Mutating a nanobody against a Mesorhizobium DUF3303 domain-containing protein

Target sequence: MLFFVIEDFRGCDRKEIYRRFRDRGRLKPDQLIVHHSWIAGDMSRCFLLVEADDVTLLQRWVIEWADLVEFEIVPVATSKDMVAALAGHL

Starting nanobody (VHH), numbered sequentially along the chain: QVQLVESGGGSVQAGGSLRLSCAASGYPFGDLKIAWFRQAPGKGDERVAVIVIINGRSNYADSVKGRFTISQDNAKNTVYLQMNSLKPEDTALYYCASLSLKSLTKGYPNWGQGTQVTVSS

Computed backbone of the complex, before any changes:
């Protein structure tokens, strides 16, 4: 199952975010796979495409960062997979 | 639906201390992130402290680091803001807000009514 994750650093202490990441890594479950990660050009946000079998893996990740980072999590499918799932219903 | 009730505001002289309380109900306490915000006249909202209830991780605004301490009492479903070495600049309406960590959206959908803190010189 795919998720688009938006990490919002605006109004956050970015030095503390960097230090935790440097010292402890991403702090994610091994079963949560990061396919792609993009940092906004102004460094205000990070956008990630992640894969997990269920949303509770995302929650295990969020609790390690929620004091520093504002999260938005959007379940997604590729456009191809969405079209295939809707075949015969359009 | 989370309900939040603040208490503990009042007037104090500079250098004094106050403890604010935020009692939460209507949702599993351990699933919440709770933050204290303040709004001073002519200024926007400032998040002064935040705590993630399940693991106790917390963070502070630079303006209050070393003076304010956020804490929790899980038996009472309550978050505290201990405010020490208070300054006139700390005068504001203080209110707590919560987000369920099971929510997929950011922001704080639930807010208390606020409690006034006044620090005189």
């Amino acid at each position: 199952m795919l998720f688009f994750v938006i990490e919002d650093f605006r109004g956050c202490d970015r030095k503390e975010i960097y230090r935790r990441f440097r010292d402890r890594g991403r702090l994610k479950p091994d079963q949560l796979i990061v396919h792609h990660s993009w940092i906004a050009g102004d460094m205000s946000r990070c956008f990630l495409l992640v894969e997990a079998d269920d949303v509770t893996l995302l929650q295990r990740w969020v609790i390690e960062w929620a004091d520093l980072v504002e999260f938005e999590i959007v379940p997604v499918a590729t456009s191809k997979d969405m079209v295939a799932a809707l075949a015969g219903h359009l | 639906q989370v309900q939040l009730v603040e208490s503990g505001g009042g007037s104090v002289q500079a250098g004094g201390s106050l403890r604010l309380s935020c009692a939460a109900s209507g949702y599993p306490f351990g699933d919440l992130k709770i933050a204290w915000f303040r709004q001073a006249p002519g200024k926007g909202d400032e998040r002064v402290a935040v705590i993630v209830i399940i693991n106790g991780r917390s963070n502070y605004a630079d303006s209050v680091k070393g003076r304010f301490t956020i804490s929790q009492d899980n038996a009472k479903n309550t978050v505290y803001l201990q405010m020490n070495s208070l300054k006139p600049e700390d005068t504001a309406l203080y209110y707590c807000a919560s987000l369920s960590l099971k929510s997929l959206t950011k922001g704080y959908p639930n807010w208390g009514q606020g409690t006034q803190v006044t620090v005189s010189s």

The site spanned a helical stretch of the target around Ile63 to Asp67, the strand from Glu70 to Ile73, and a charged patch including Asp8, Arg10 and Asp13. The binder's CDR2 lay on the helical stretch, CDR3 paired with the strand through backbone hydrogen bonds, and Lys33 and Arg47 formed salt bridges with target Glu70. Nothing was measured at the bench: all structures and effects on binding were computed. Each mutant was compared with the parent sequence, the best design up to that point. Mutated residues are always the binder's.

The first mutant combined Asn55Tyr and Lys106Arg. Asn55 in CDR2 had hydrogen-bonded to the backbone of target Ile63, while Lys106 in CDR3 had formed a salt bridge with Asp8, near Arg10, and a backbone hydrogen bond with Phe71. Predicted binding was weaker. No reliable pose emerged, and neither mutation could be singled out.

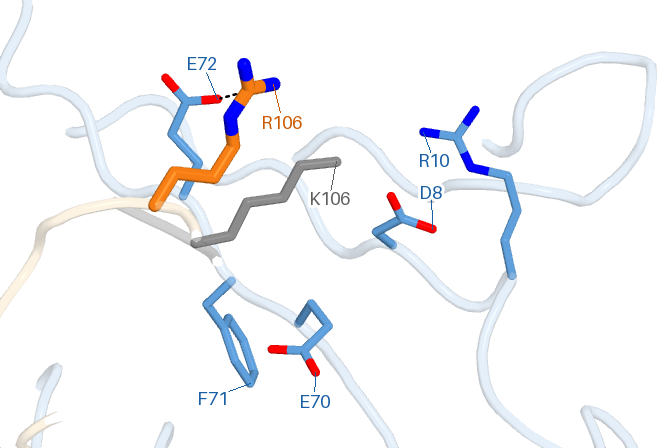
Lys106Arg near target Asp8, Arg10 and Glu70, with the old side chain gray, the new one orange and target residues blue. Throughout, dashed lines are the polar contacts of just the one model drawn; the text goes by what most predictions agree on, which may be fewer bonds.

Arg57Leu changed a CDR2 residue that had packed on target Glu64 and Asp67 and formed a salt bridge with Glu64, close to Arg20 and Arg24. It was predicted to be advantageous and entered the parent sequence. Leucine kept the packing, while binder Arg47 gained a hydrogen bond to the Gly11 backbone and Lys65 a salt bridge with Glu16. Relief from repulsion by the target's arginines probably outweighed the lost ion pair.

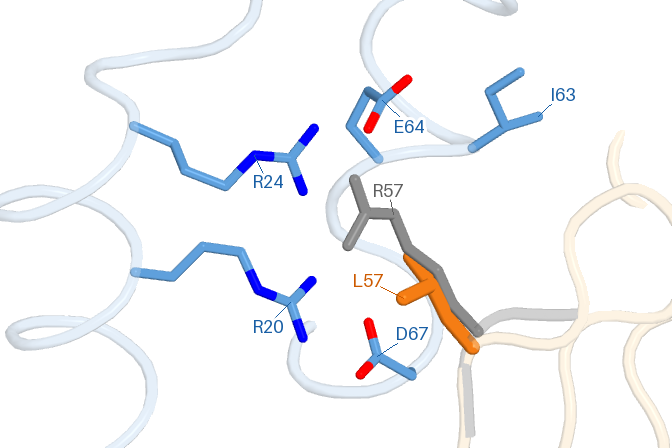
Arg57Leu among target Arg20, Arg24, Glu64 and Asp67.

Lys106Asp reversed the charge of the lysine that paired with target Asp8 and packed on Glu70. The mutation was predicted to destabilize the complex severely. The binder could not be placed with confidence, plausibly because a carboxylate would be repelled by both acids.

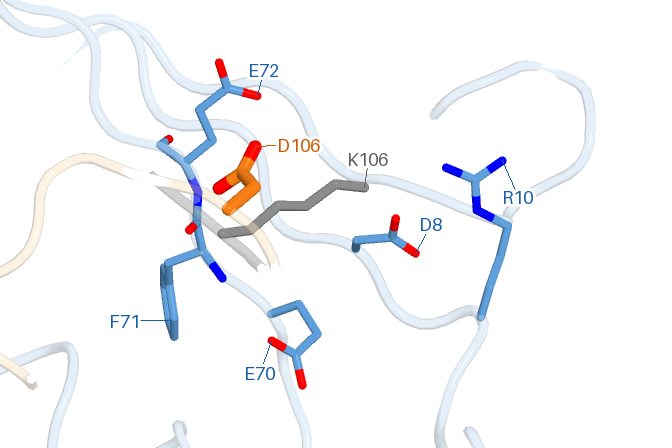
Lys106Asp beside target Asp8, Arg10 and Glu70.

Ser58Asn and Asn59Tyr came together in CDR2. Ser58 had only grazed target Asp67, whereas Asn59 had hydrogen-bonded to it and packed on Leu68. This mutant was superior by the score, and both mutations were carried forward. Tyr59 gave up the Asp67 bond but packed on Cys12 and Leu68 and hydrogen-bonded to the Asp13 backbone; Asn58 remained peripheral. Binder Leu57 now packed on Arg20, while Asp62 and Lys65 lost their charge interactions with Asp13. Tyrosine's longer reach was the likelier benefit, though it was never tested alone.

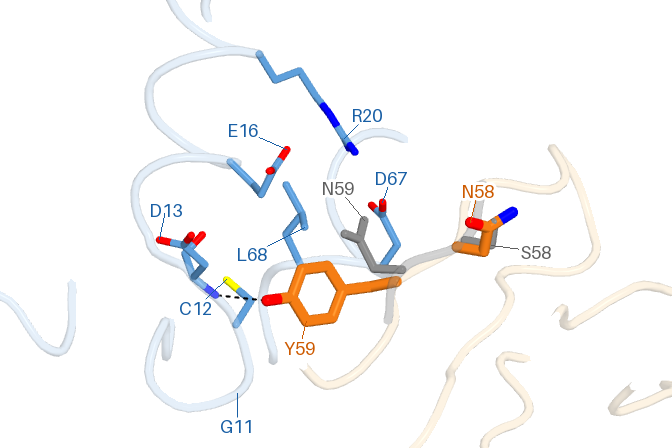
Asn59Tyr and Ser58Asn with target Cys12, Asp13, Asp67 and Leu68.

Gly107Arg added a long side chain to a CDR3 position that had scarcely met target Glu70. Predicted binding was far weaker, and no credible pose was found. The contacts did not explain this; the loop may need glycine's backbone freedom.

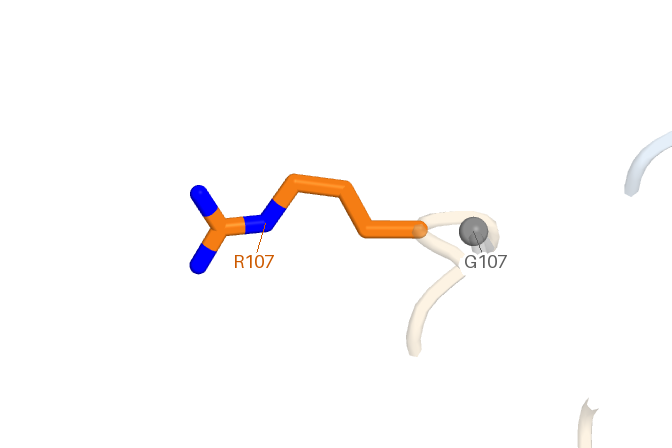
Gly107Arg, with no target residue near enough to be drawn.

Leu57Val and Leu104Ala shortened two leucines. Leu57 had packed on target Arg20, Glu64 and Asp67, and Leu104 in CDR3 on Ile73 and Pro75, with a backbone hydrogen bond to Ile73. The pair was predicted to be highly damaging. The binding mode became uncertain, and lost packing at either position could have been responsible.

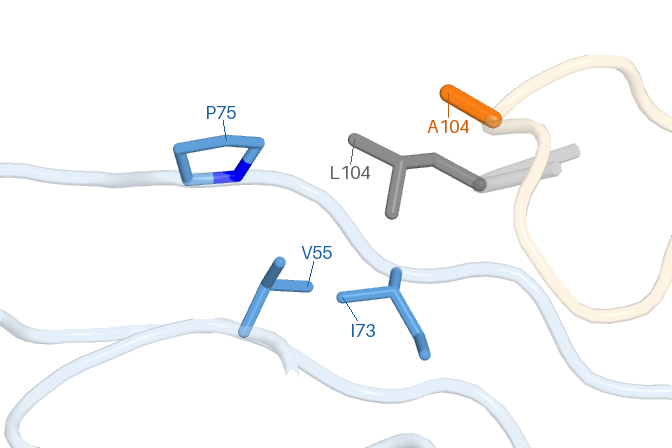
Leu104Ala near target Val55, Ile73 and Pro75.

Leu104Lys put a charge in place of the leucine resting on target Ile73 and Pro75. The mutant was far inferior by the score and lacked a dependable pose. Burying an amino group against this nonpolar surface was presumably costly.

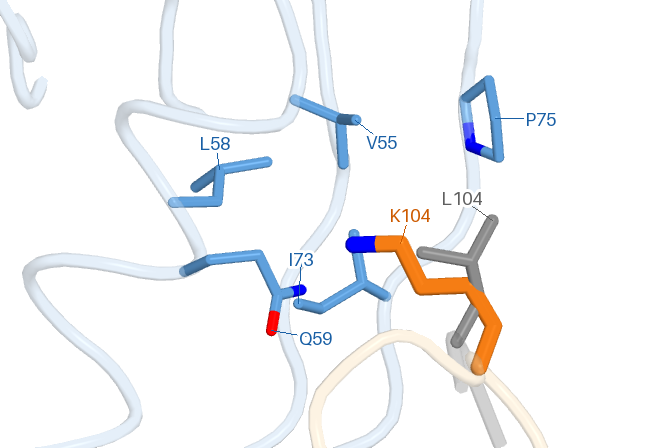
Leu104Lys with target Val55, Leu58, Gln59, Ile73 and Pro75.

Leu104Ser offered the same Ile73 and Pro75 surface a small, uncharged polar residue. Predicted binding was much weaker, with no settled pose. Serine could in principle keep the backbone bond, so the nonpolar side chain itself seemed to matter.

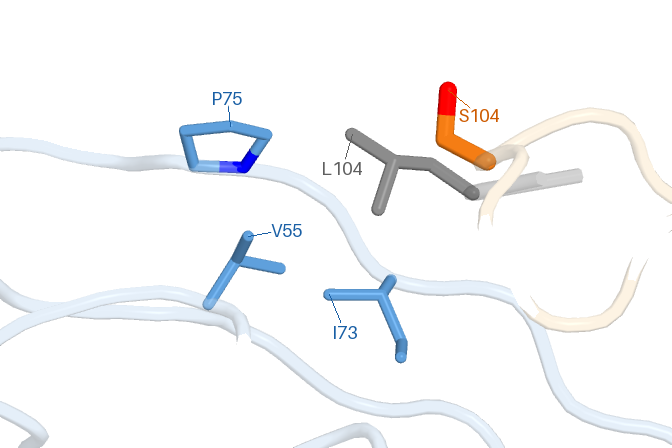
Leu104Ser facing target Val55, Ile73 and Pro75.

Val52Ile and Asn58Gln each added a carbon in CDR2, where Val52 had packed on target Ala66 and Asp67, and Asn58 had only brushed Asp67. Together they were predicted to destabilize the complex greatly. No trustworthy pose resulted. Crowding at position 52 was a possible cause, but the mutations were not separated.

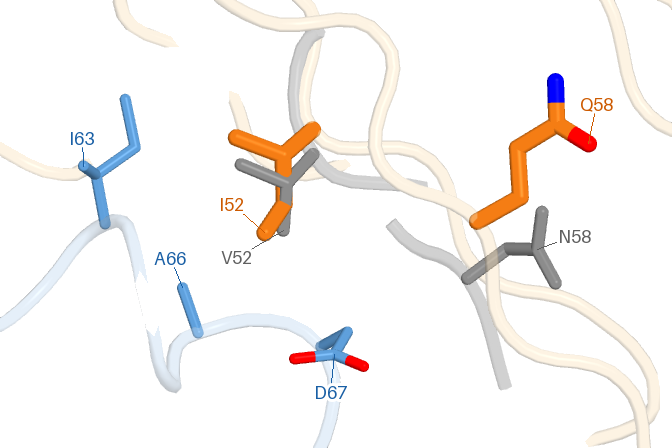
Val52Ile and Asn58Gln near target Ile63, Ala66 and Asp67.

Lys106Tyr replaced the salt-bridge partner of target Asp8 with an aromatic ring. It was predicted to be damaging. Tyrosine packed on Glu70, Phe71 and Glu72, binder Leu101 packed on Ala66, and Tyr108 hydrogen-bonded to Glu70. These gains apparently did not repay the loss of the salt bridge and the backbone bond to Phe71.

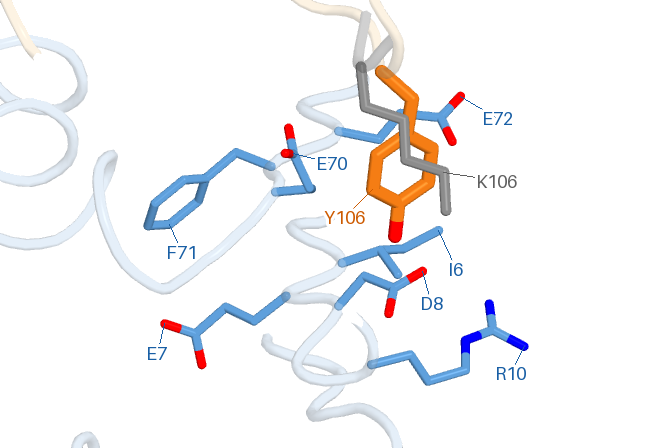
Lys106Tyr with target Asp8, Glu70, Phe71 and Glu72.

Ile54Arg was paired with Leu57Val in CDR2. Ile54 had packed on target Ile63, and Leu57 on Arg20, Glu64 and Asp67. By the score, the mutant was greatly inferior. Its pose was unresolved; either a charge against Ile63 or the shorter residue at 57 might have been the cause.

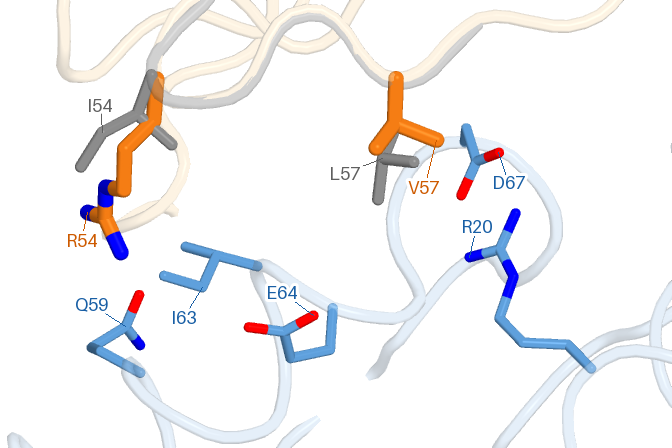
Leu57Val and Ile54Arg near target Arg20, Ile63, Glu64 and Asp67.

Leu101Tyr and Leu104Asn both altered CDR3. Leu101 had lightly touched target Gln59, Val62, Ile63 and Ala66, while Leu104 had packed on Ile73 and Pro75. Predicted binding was far weaker, without a convincing pose. This fitted the earlier polar substitutions at 104, although the tyrosine may also have contributed.

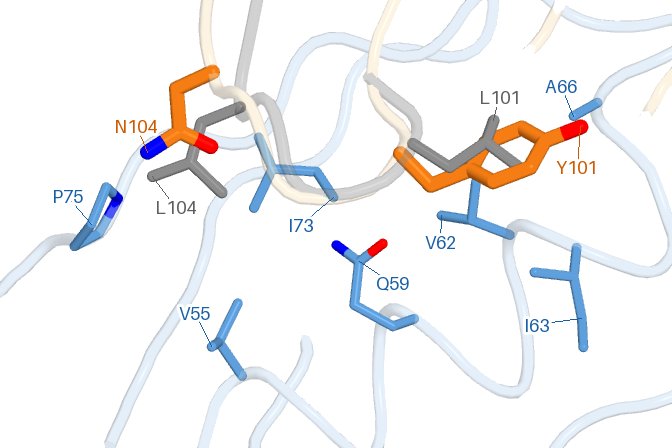
Leu104Asn and Leu101Tyr with target Gln59, Ile63, Ala66, Ile73 and Pro75.

Leu57Ile changed only the shape of the side chain lying on target Arg20, Glu64 and Asp67. The mutation was predicted to be severely damaging, and the binder found no reliable placement. Isoleucine, like valine, branches next to the backbone, whereas leucine and arginine do not, which suggested that such branching fits poorly here.

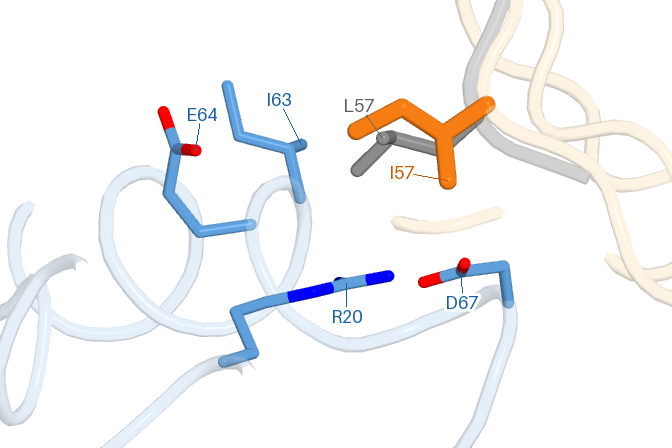
Leu57Ile beside target Arg20, Glu64 and Asp67.

Leu104Phe enlarged the residue packed on target Ile73 and Pro75. It was predicted to stabilize the complex and joined the parent sequence. The ring left Pro75 but packed on Val55, Leu58, Gln59 and Ile73, and the backbone bond to Ile73 survived. Binder Leu101 gained packing on Ala66, while Lys65 lost its salt bridge with Glu16. Phenylalanine probably filled the largely nonpolar space between helix and strand better than leucine.

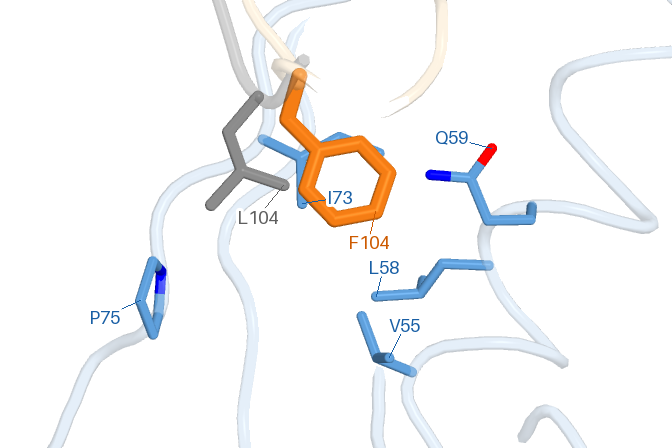
Leu104Phe among target Val55, Leu58, Gln59, Ile73 and Pro75.

Leu99Lys changed a CDR3 residue with no consistent target contact. It was predicted to be tolerated, scoring about level with the parent sequence, and was not kept. Lys99 only skimmed target Glu70 and Phe71. Binder Phe104 traded Leu58 for Phe3 and Pro75, Lys106 added packing on Glu72, and Leu101 lost Gln59 and Ala66, so gains and losses seemingly cancelled.

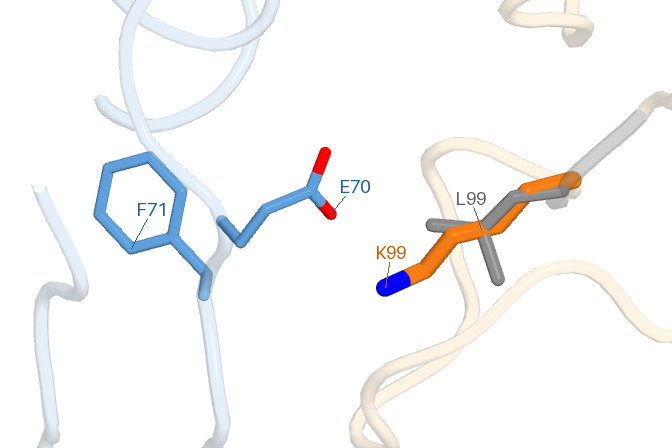
Leu99Lys near target Glu70 and Phe71.

Leu99Lys was next combined with Leu101Phe. Leu99 had no steady partner, but Leu101 had packed on target Ala66 and made a backbone hydrogen bond to Gln59. The mutant was inferior by the score. Lys99 hydrogen-bonded to the Phe71 backbone and Phe101 packed on Ile63 instead, while Lys106 lost its backbone bond to Phe71 and Phe104 its packing on Gln59. CDR3 appeared to have shifted unfavorably.

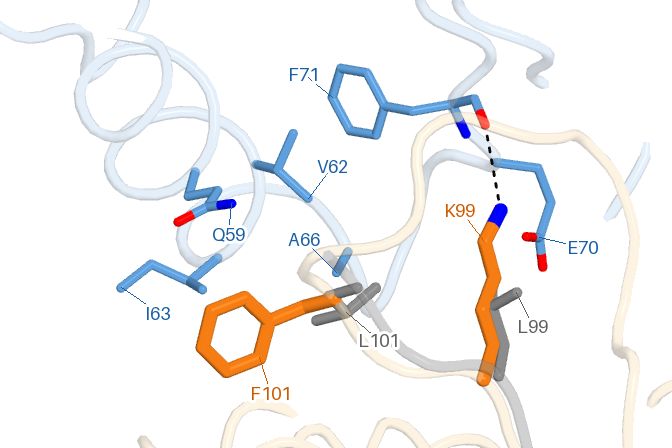
Leu101Phe and Leu99Lys with target Gln59, Ile63, Ala66 and Phe71.

Asn58Asp and Leu101Asp introduced acids where Asn58 had grazed target Asp67 and Leu101 had engaged Gln59 and Ala66. They were predicted to destabilize the complex heavily, and no pose was well supported. Repulsion from Asp67 and a charge on the nonpolar helix face were both plausible reasons.

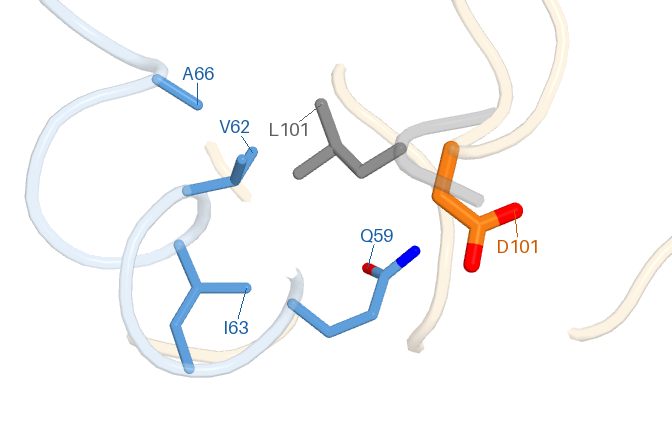
Leu101Asp near target Gln59, Val62, Ile63 and Ala66.

Leu101Phe was also tried alone, replacing the leucine in contact with target Gln59 and Ala66. Predicted binding was weaker. The ring packed on Val62 and Ile63 instead, and binder Tyr59 gained packing on Asp67, but Lys106 again lost its backbone bond to Phe71. The extra bulk probably disturbed the loop's pairing with the strand.

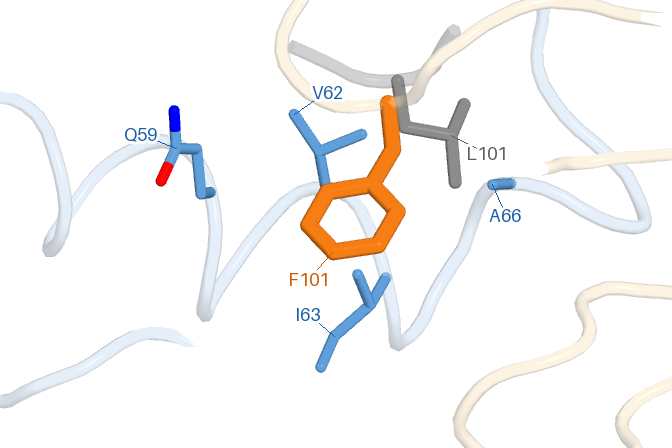
Leu101Phe with target Gln59, Val62, Ile63 and Ala66.

Leu101Thr and Lys106Arg altered the leucine on target Gln59 and Ala66 and the lysine on Asp8, Glu70 and Phe71. The combination was predicted to be damaging. Thr101 made only faint contact with Val62 and Ile63. Arg106 kept the Asp8 salt bridge and packed on Glu72 but lacked the Phe71 backbone bond, and binder Phe104 lost Leu58 and Gln59. Preserving the charge evidently did not suffice to hold CDR3 in place, though either mutation could have loosened it.

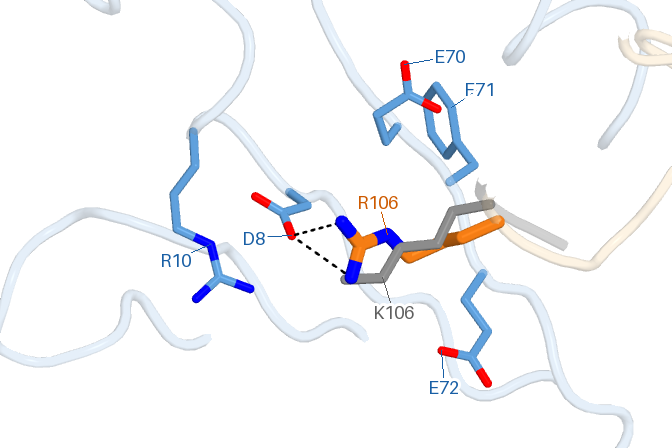
Lys106Arg with target Asp8, Arg10, Phe71 and Glu72.

The best design carried Arg57Leu, Ser58Asn, Asn59Tyr and Leu104Phe. It was far superior to the start by the score, with moderate confidence in its modelled interface.

Final sequence: QVQLVESGGGSVQAGGSLRLSCAASGYPFGDLKIAWFRQAPGKGDERVAVIVIINGLNYYADSVKGRFTISQDNAKNTVYLQMNSLKPEDTALYYCASLSLKSFTKGYPNWGQGTQVTVSS

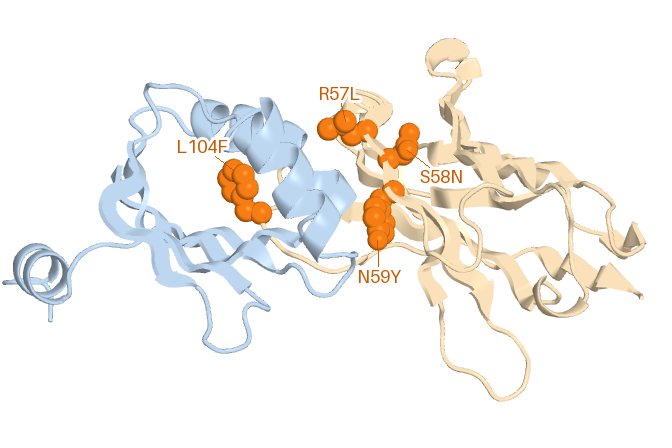
The final complex, with the target pale blue, the binder pale orange and the side chains that differ from the start as orange spheres.

Against this target, the predictions favored a CDR3 paired backbone to backbone with Phe71 and Ile73. That meant a large nonpolar residue at binder position 104, with phenylalanine the best tried, lysine at 106 facing Asp8, glycine at 107, and leucine at 101 against Ala66. In CDR2 they favored leucine at 57 beside target Arg20, and tyrosine at 59, introduced with Asn58, reaching Cys12, Asp13 and Leu68. Binder Val50, Val52, Ile54 and Asn55 on the helical stretch, Lys33 on Ala66 and Arg47 on Gly11 and Glu70 completed the interface, although none was varied alone.

The predictions disfavored small polar or charged residues at 104, an acid or tyrosine at 106, phenylalanine at 101, and either arginine or branching next to the backbone at 57. New side-chain contacts did not pay off in any mutant that lost the backbone bond to target Phe71.